Designing a minibinder against benzoylsuccinyl-CoA thiolase

This site on bacterial benzoylsuccinyl-CoA thiolase is built from loops in which phenylalanines and prolines sit among serines and charged residues. A binder has to cover the greasy groups without stranding their polar neighbours away from water. Every statement about binding here rests on computed structures and outcomes, with nothing measured in a laboratory.

Target sequence, possibly a single domain: MSTTPTAPVIEDWFSHDPEPHLIGTRCKQCATYYFPKQTSFCRNPDCFSSDFDEVPLSRTGKVWSYTKHFYQPPEPFITDGEEFEPYTIVGVELEAEKMMVLGQLAADASFEDLKAGIEMELVIEKLYHRDGTDYMIWKWKPTAS

Starting binder: GVKMMLIEIFKKLNEIRSILEKPEKLSKKDKMRVIELSEEVMDLIFEVKRKLSPDDKELQKLYQKAKKIMQELDELNKKRQQ

This is the structural model for those sequences.
């Protein structure tokens, strides 16, 4: 029995099935990956294809950068009705995709444990609660070693 | 508001169509302009989707029309690439 309904803060950017992952696209012509999804006019003008596959992105990667934010983020990433707390943004490099993906540090992880190169895994967690619904977003969590 | 963002979307989509309908090969400058416009359209689409009321049937129709035009432009580009 579900106790609290959930919804994503942003539709179609991530999924739980079969495991938490981001949903990106890959140009069929030049194999460049994109997140958020791009489906038109590949950003390389020497390619310029509008032929893309939707693909699940790698669930793990390595920390490239991180920073702590002391100001409330813009929508849709704002908390509703809750006291604002500082949060950490982590840039994680996905090896296969050759791209960096930003996300918040998972709630149970500590800023002090971050350093460049540690392995992170994608998780989906509550960002805020509104009108009886938990609104979920992707975050990065250090993998257990 | 949302209606003004939709007007901007249509203006940008019309410019993309104008470029893609040129009979000659597109220059690198033309392609870069299309990419820039497409990115701006996607940013506006994101904001419209977030702010558009599901109950506003007129604006919902305009939003769906914009999405359909985007699909048409993708098909036009695919034909030019062949």

The 82-residue helical binder began with helix 2 lying across the target's F41, R43, P45 and F48, flanked by helices 1 and 3. A script chose the substitutions, all in the binder, and each variant was built on the running best and compared with it.

1. R50Y, D55E and D74V made the design more likely to bind, by the model, and were carried forward. On helix 2, position 50 traded a salt bridge with target E75 for light contact with target V9, I10 and E11. On helix 3, valine rested against target S40, where aspartate had hydrogen-bonded. Loop position 55 stayed clear of the target. Binder K28 also gained a salt bridge to target D46, so no single change can take the credit.

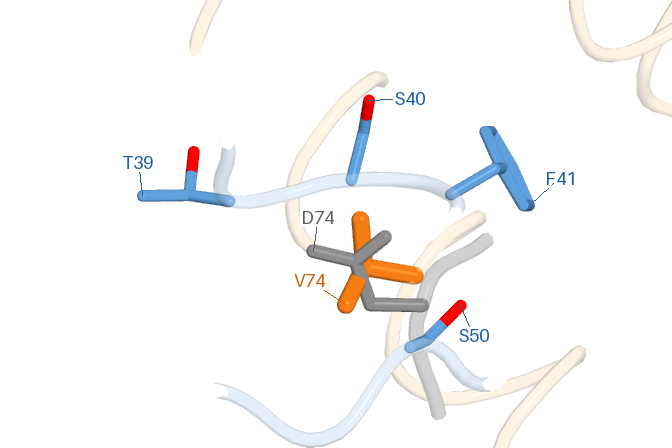
D74V near target S40, F41 and S50, with the old side chain gray, the new one orange and target residues blue. Only one of the repeated predictions is pictured each time, with dashes for its possible hydrogen bonds; the text counts only contacts that most of the models share.

2. With L20I, I35L and E39K, predicted binding became far less likely, and the model could not place the binder reliably. Binder L20 and I35 had both covered target F48, while E39 had paired with target R43. Lysine would confront that arginine with a like charge, a plausible cost alongside the reshaped hydrophobic side chains.

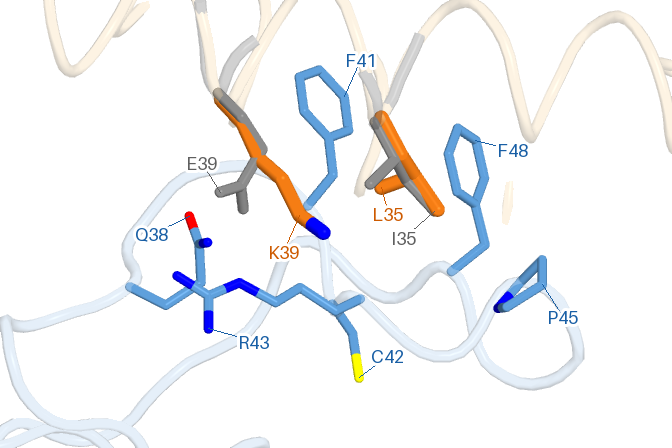
I35L and E39K laid onto the earlier pose, near target F41, R43, P45 and F48.

3. S38T, M70F and L73A left the design far less likely to bind in the model, with no dependable placement. Binder S38 had sat against target F41, which M70 and L73 brushed from helix 3. Adding bulk at two positions and removing it at another may have distorted the space for that ring.

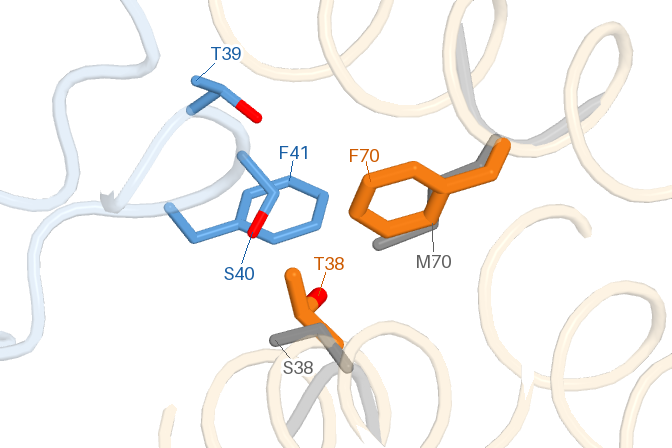
S38T and M70F laid onto the earlier pose, beside target T39, S40 and F41.

4. The model rated L20K, E39T and K78R far less likely to bind and settled on no clear arrangement. Lysine put a charge where leucine had covered target F41 and F48, and threonine could not supply the salt bridge to target R43. K78R, beside target S50, was chemically the mildest change.

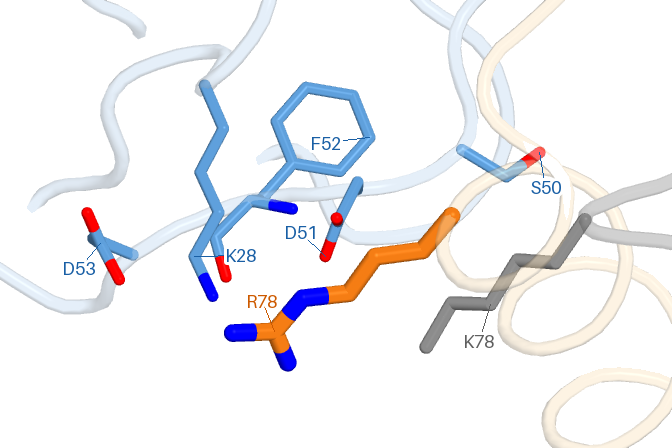
K78R laid onto the earlier pose, near target S50, D51 and F52.

5. L26Y, K31G and V34K sharply lowered the predicted likelihood of binding, leaving the binder's position uncertain. All three original residues had bordered target F48, loop residue L26 only lightly. Glycine removed a side chain from that ring, while lysine probably brought a charge into the space V34 had filled by target F41 and F48.

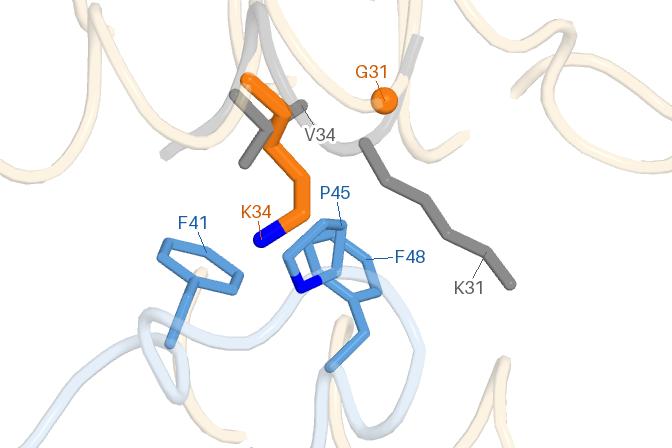
V34K and K31G laid onto the earlier pose, with target F41, P45 and F48.

6. N14E and M32I gave a design more likely to bind, by the model, and it became the running best. Position 14 on helix 1 had no lasting target contact before or after, and isoleucine lay against target P45 as methionine had. A stiffer hydrophobic side chain may suit the proline ring, but the contacts do not explain the gain.

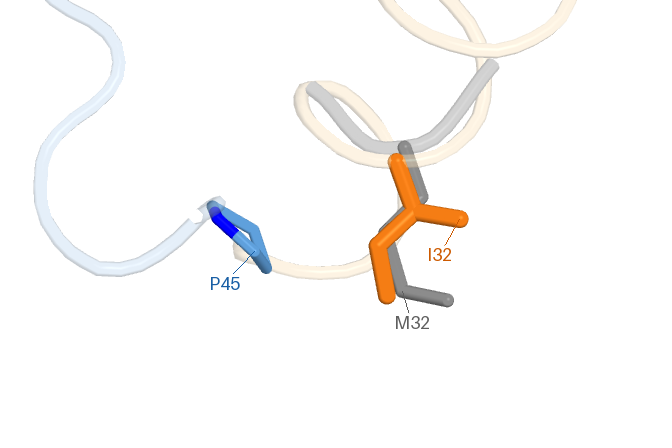
M32I beside target P45.

7. After K31Q, I35Y and S38G, the binder was far less likely to bind in the model and docked differently. The original residues had covered the target's F41 to F48 loop. Now Q31 made no lasting contact, Y35 met target K68 and F70, and G38 skimmed target T67. Tyrosine may have been too large for the original site.

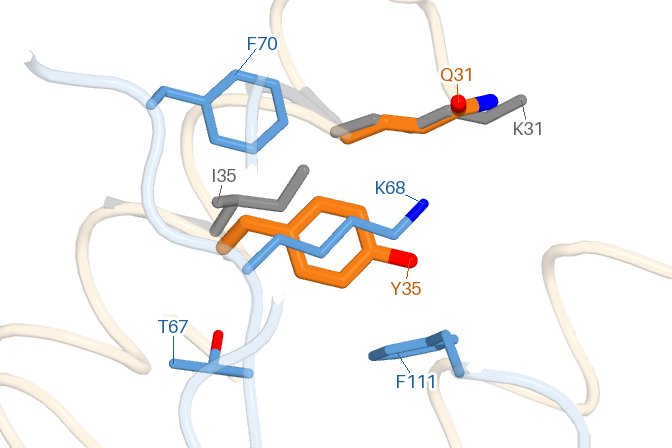
I35Y and K31Q near target T67, K68 and F70, with the old binder laid onto the new pose.

8. I35E, M42A and Y50R made binding far less likely, by the model, which found no trustworthy pose. Binder M42 had held no stable contact, and Y50 had by now been resting on target P76. Glutamate at 35 is the likeliest suspect, since it put a carboxylate where isoleucine had covered target P45 and F48.

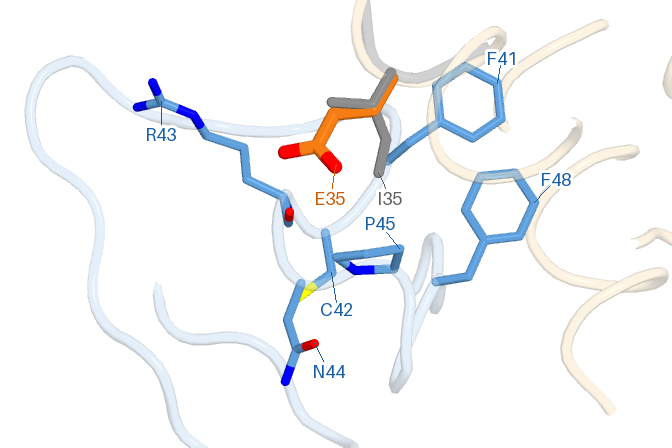
I35E laid onto the earlier pose, near target F41, R43, P45 and F48.

9. E21K, K31R and M42E raised the predicted likelihood of binding, and all three joined the running best. Arginine kept lysine's contact with target F48 and added a hydrogen bond to the backbone of target P45. Glutamate hydrogen-bonded to target S40, which methionine had not engaged. Position 21 stayed off the interface, while binder L26 settled against target F48. The new polar contacts may have helped, though neither was tested alone.

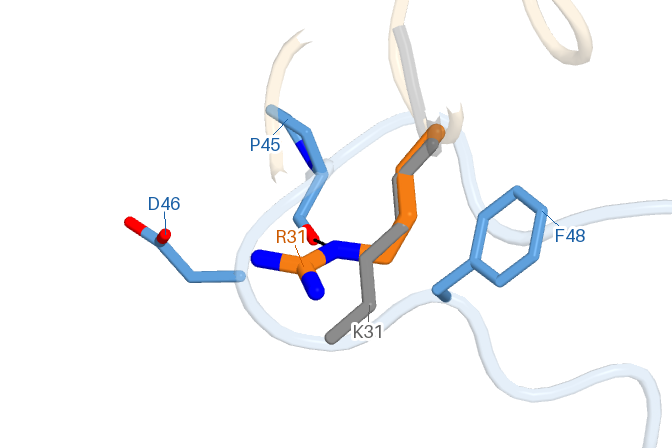
K31R beside target P45, D46 and F48.

10. E39W, Y50F and M70A were about as likely to bind as the running best, by the model, and were not kept. Tryptophan lost the salt bridge but still lay against target R43, as aromatic rings often do with arginine. F50 touched target I10 as well as P76, and A70 lost a faint contact with target S40. The salt bridge appeared dispensable in this combination.

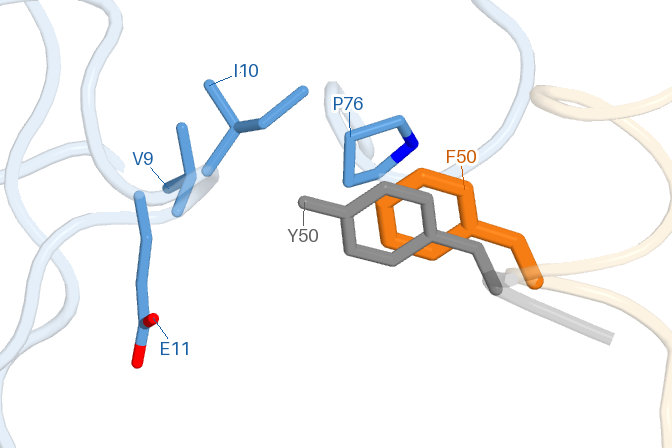
Y50F near target V9, I10, E11 and P76.

11. The model judged L20V, E42H and V74L less likely to bind. Valine at 20 retained target F41 but lost F48, and histidine gave up the hydrogen bond to target S40. Leucine at 74 spread from target S40 to F41 and S50, while binder Y50 left target P76. Broader contact at 74 was not enough to offset whatever caused the decline.

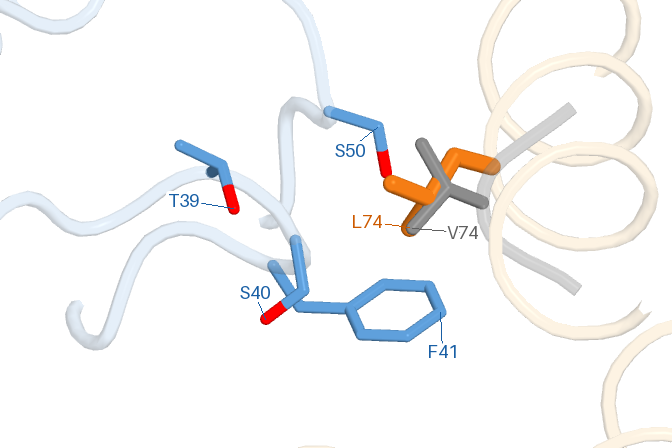
V74L among target T39, S40, F41 and S50.

12. I16L, R31Y and V34F produced a large drop in the modelled likelihood of binding. Position 16 lost its light touch on target F41, and tyrosine kept target F48 but dropped the backbone hydrogen bond. F34 still met both target phenylalanines, yet binder L20 lost target F41 and binder L26 lost target F48. The added rings may have crowded out their neighbours.

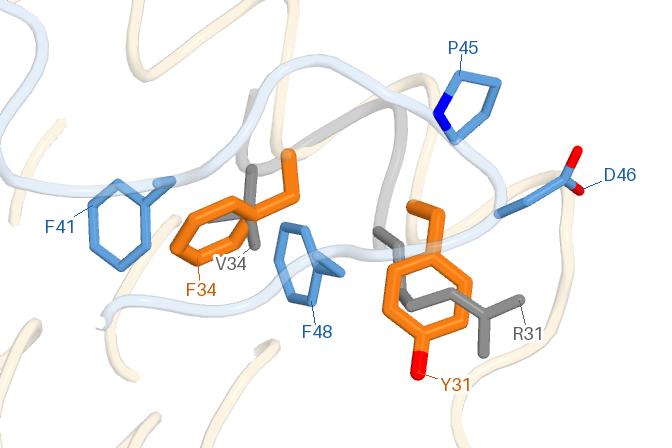
V34F and R31Y with target F41, P45, D46 and F48.

13. With E42Q, K49E and K78R, the predicted chance of binding hardly moved, so the running best stood. Glutamine preserved the hydrogen bond to target S40 and added one to target Q38, suggesting that position 42 need not be charged. Position 49 remained out of contact. R78 gained a salt bridge to target D51 and a hydrogen bond to the target's S50 backbone, without net benefit.

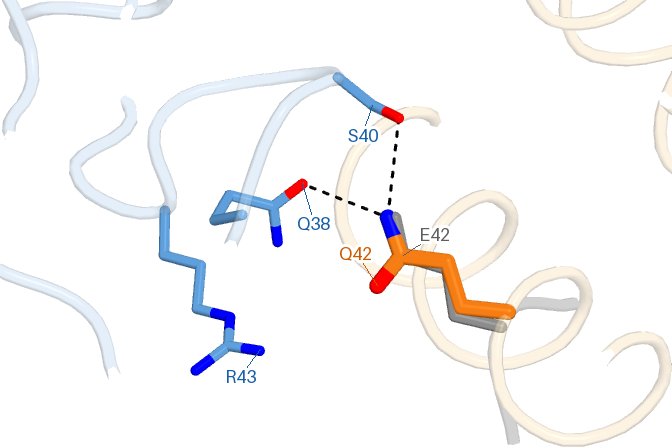
E42Q near target Q38, S40 and R43.

14. L26F and V74E made the design less likely to bind, by the model. Phenylalanine still touched target F48 and glutamate still touched target S40, so the contacts explain little. A partly buried carboxylate at 74 could be costly, which would fit the earlier gain when aspartate was replaced there.

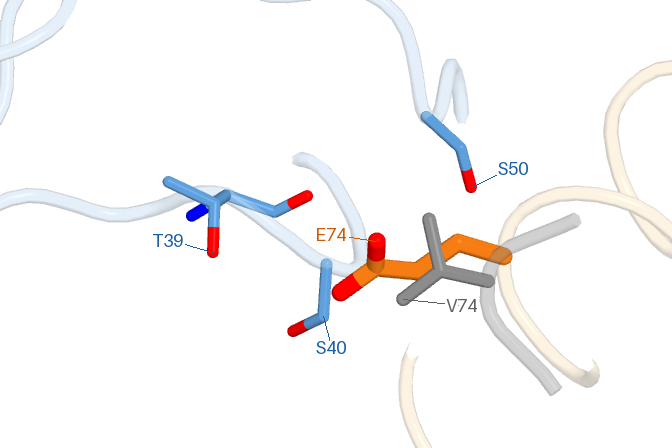
V74E near target T39, S40 and S50.

15. Binding was predicted to be less likely with L20A and R31L. Alanine no longer reached target F41 or F48. Leucine stayed against target F48 but could not hydrogen-bond to the target's P45 backbone, and binder L26 slipped off target F48. Thinner coverage of that ring is one possible cause.

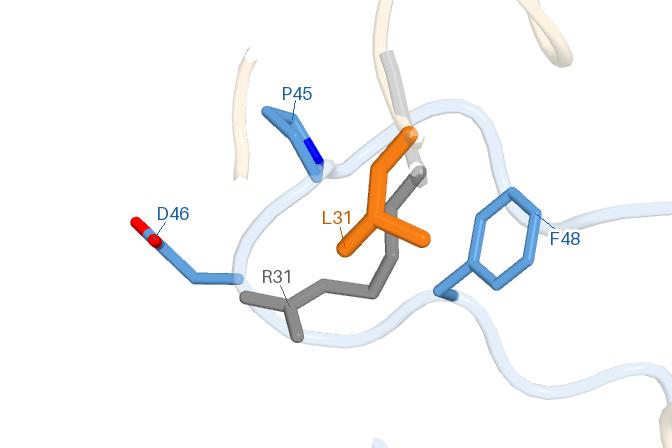
R31L beside target P45, D46 and F48.

16. R31K, Y50F and E55D left the modelled likelihood of binding essentially unchanged and were not adopted. Lysine kept target F48 without arginine's hydrogen bond, so that bond looked optional. F50 moved from target P76 to graze target V9 and I10, and position 55 remained away from the interface.

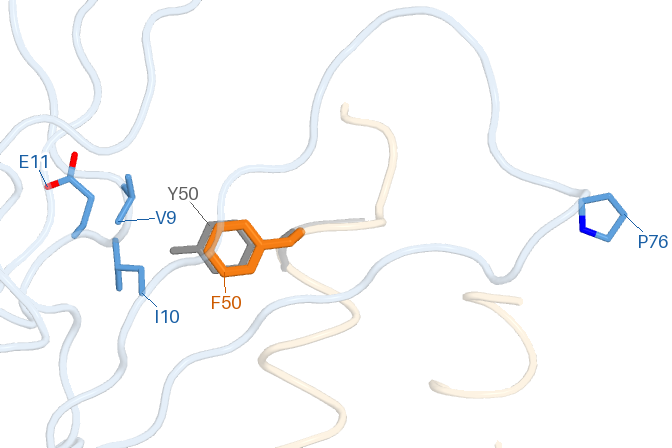
Y50F with target V9, I10, E11 and P76.

17. L20M and Y50W were, by the model, about as likely to bind, and the running best stayed. Methionine lost steady contact with target F41 and F48, while tryptophan exchanged target P76 for a light touch on V9 and I10. This tolerance suggests that lost contacts at position 20 cannot alone explain variants 11 and 15.

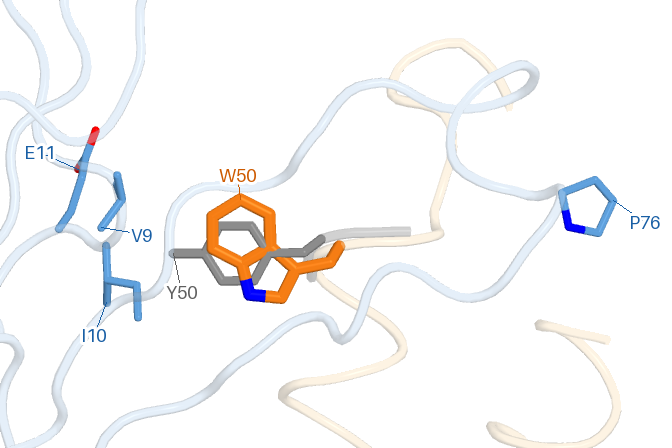
Y50W near target V9, I10, E11 and P76.

18. R31I, I35D and F46Y left the binder far less likely to bind, according to the model. I31 touched target P45 and F48 without a hydrogen bond. D35 kept target R43 but abandoned P45 and F48, and Y46 kept target I10 but lost W13 and P76. Binder K28 and I32 also left target P45, consistent with a loosened hydrophobic centre.

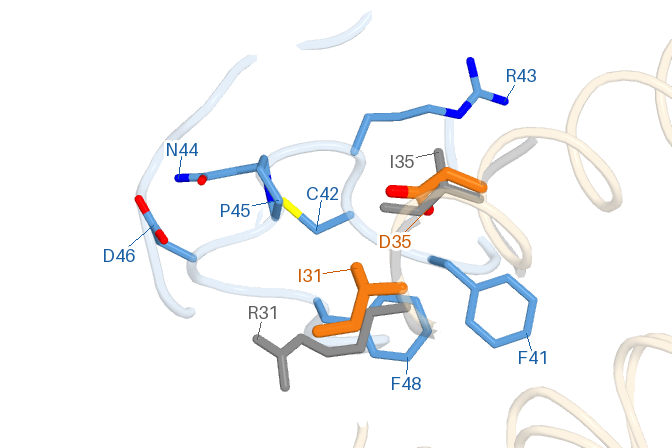
I35D and R31I near target F41, R43, P45 and F48.

19. For I35P and E39P, the predicted likelihood of binding fell steeply. P35 retained target R43 and F48 but lost P45, and P39 only skimmed target R43, with no salt bridge. Proline lacks a backbone amide hydrogen, so these substitutions probably strained helix 2 as well.

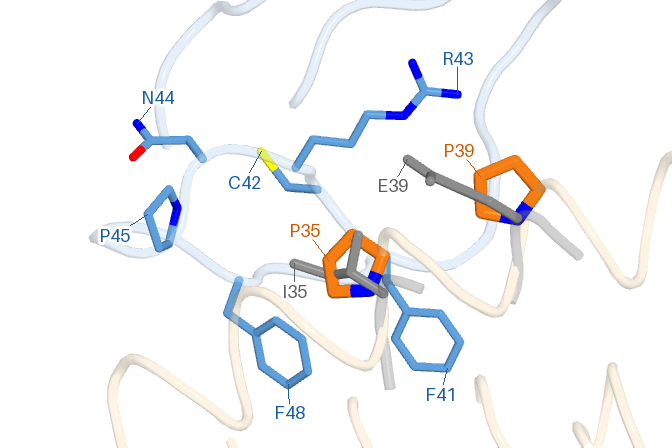
I35P and E39P near target F41, R43, P45 and F48.

The best design overall was variant 9, carrying N14E, E21K, K31R, M32I, M42E, R50Y, D55E and D74V. By the model, it was far more likely to bind than the start, and its interface was predicted with confidence.

Final binder: GVKMMLIEIFKKLEEIRSILKKPEKLSKKDRIRVIELSEEVEDLIFEVKYKLSPEDKELQKLYQKAKKIMQELVELNKKRQQ

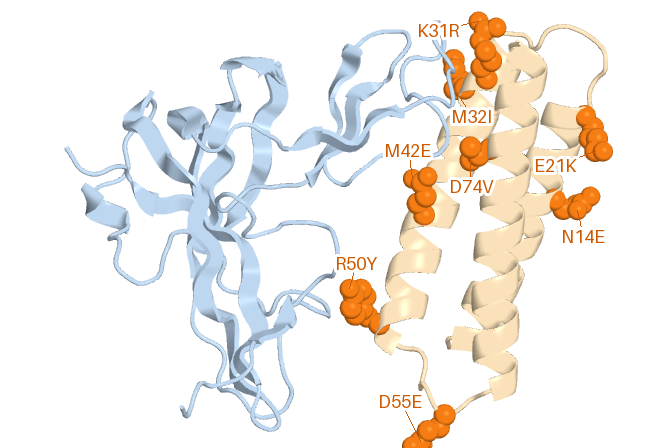
The final complex, with the target pale blue, the binder pale orange and side chains that differ from the start as orange spheres.

Because substitutions came in groups, the lessons for single positions are inferences. The predictions favor compact hydrophobic cover for target F41, P45 and F48, supplied by binder I32, V34 and I35, with L20 and L26 alongside and a small serine at 38. Every variant that replaced V34, I35 or S38 fared far worse in the model.

Around that centre, the predictions favor lysine or arginine at binder position 31 against target F48, glutamate or glutamine at 42 to hydrogen-bond with target S40, and valine at 74. Glutamate or tryptophan at 39 suited target R43. Binder F46 covered target I10, W13 and P76, while nearby position 50 accepted tyrosine, phenylalanine or tryptophan. Binder N77, never varied, hydrogen-bonded to target S50 and the F48 backbone. The changes to avoid, by these predictions, are charges or bulky rings at 34 and 35, a positive charge facing target R43, and prolines within helix 2.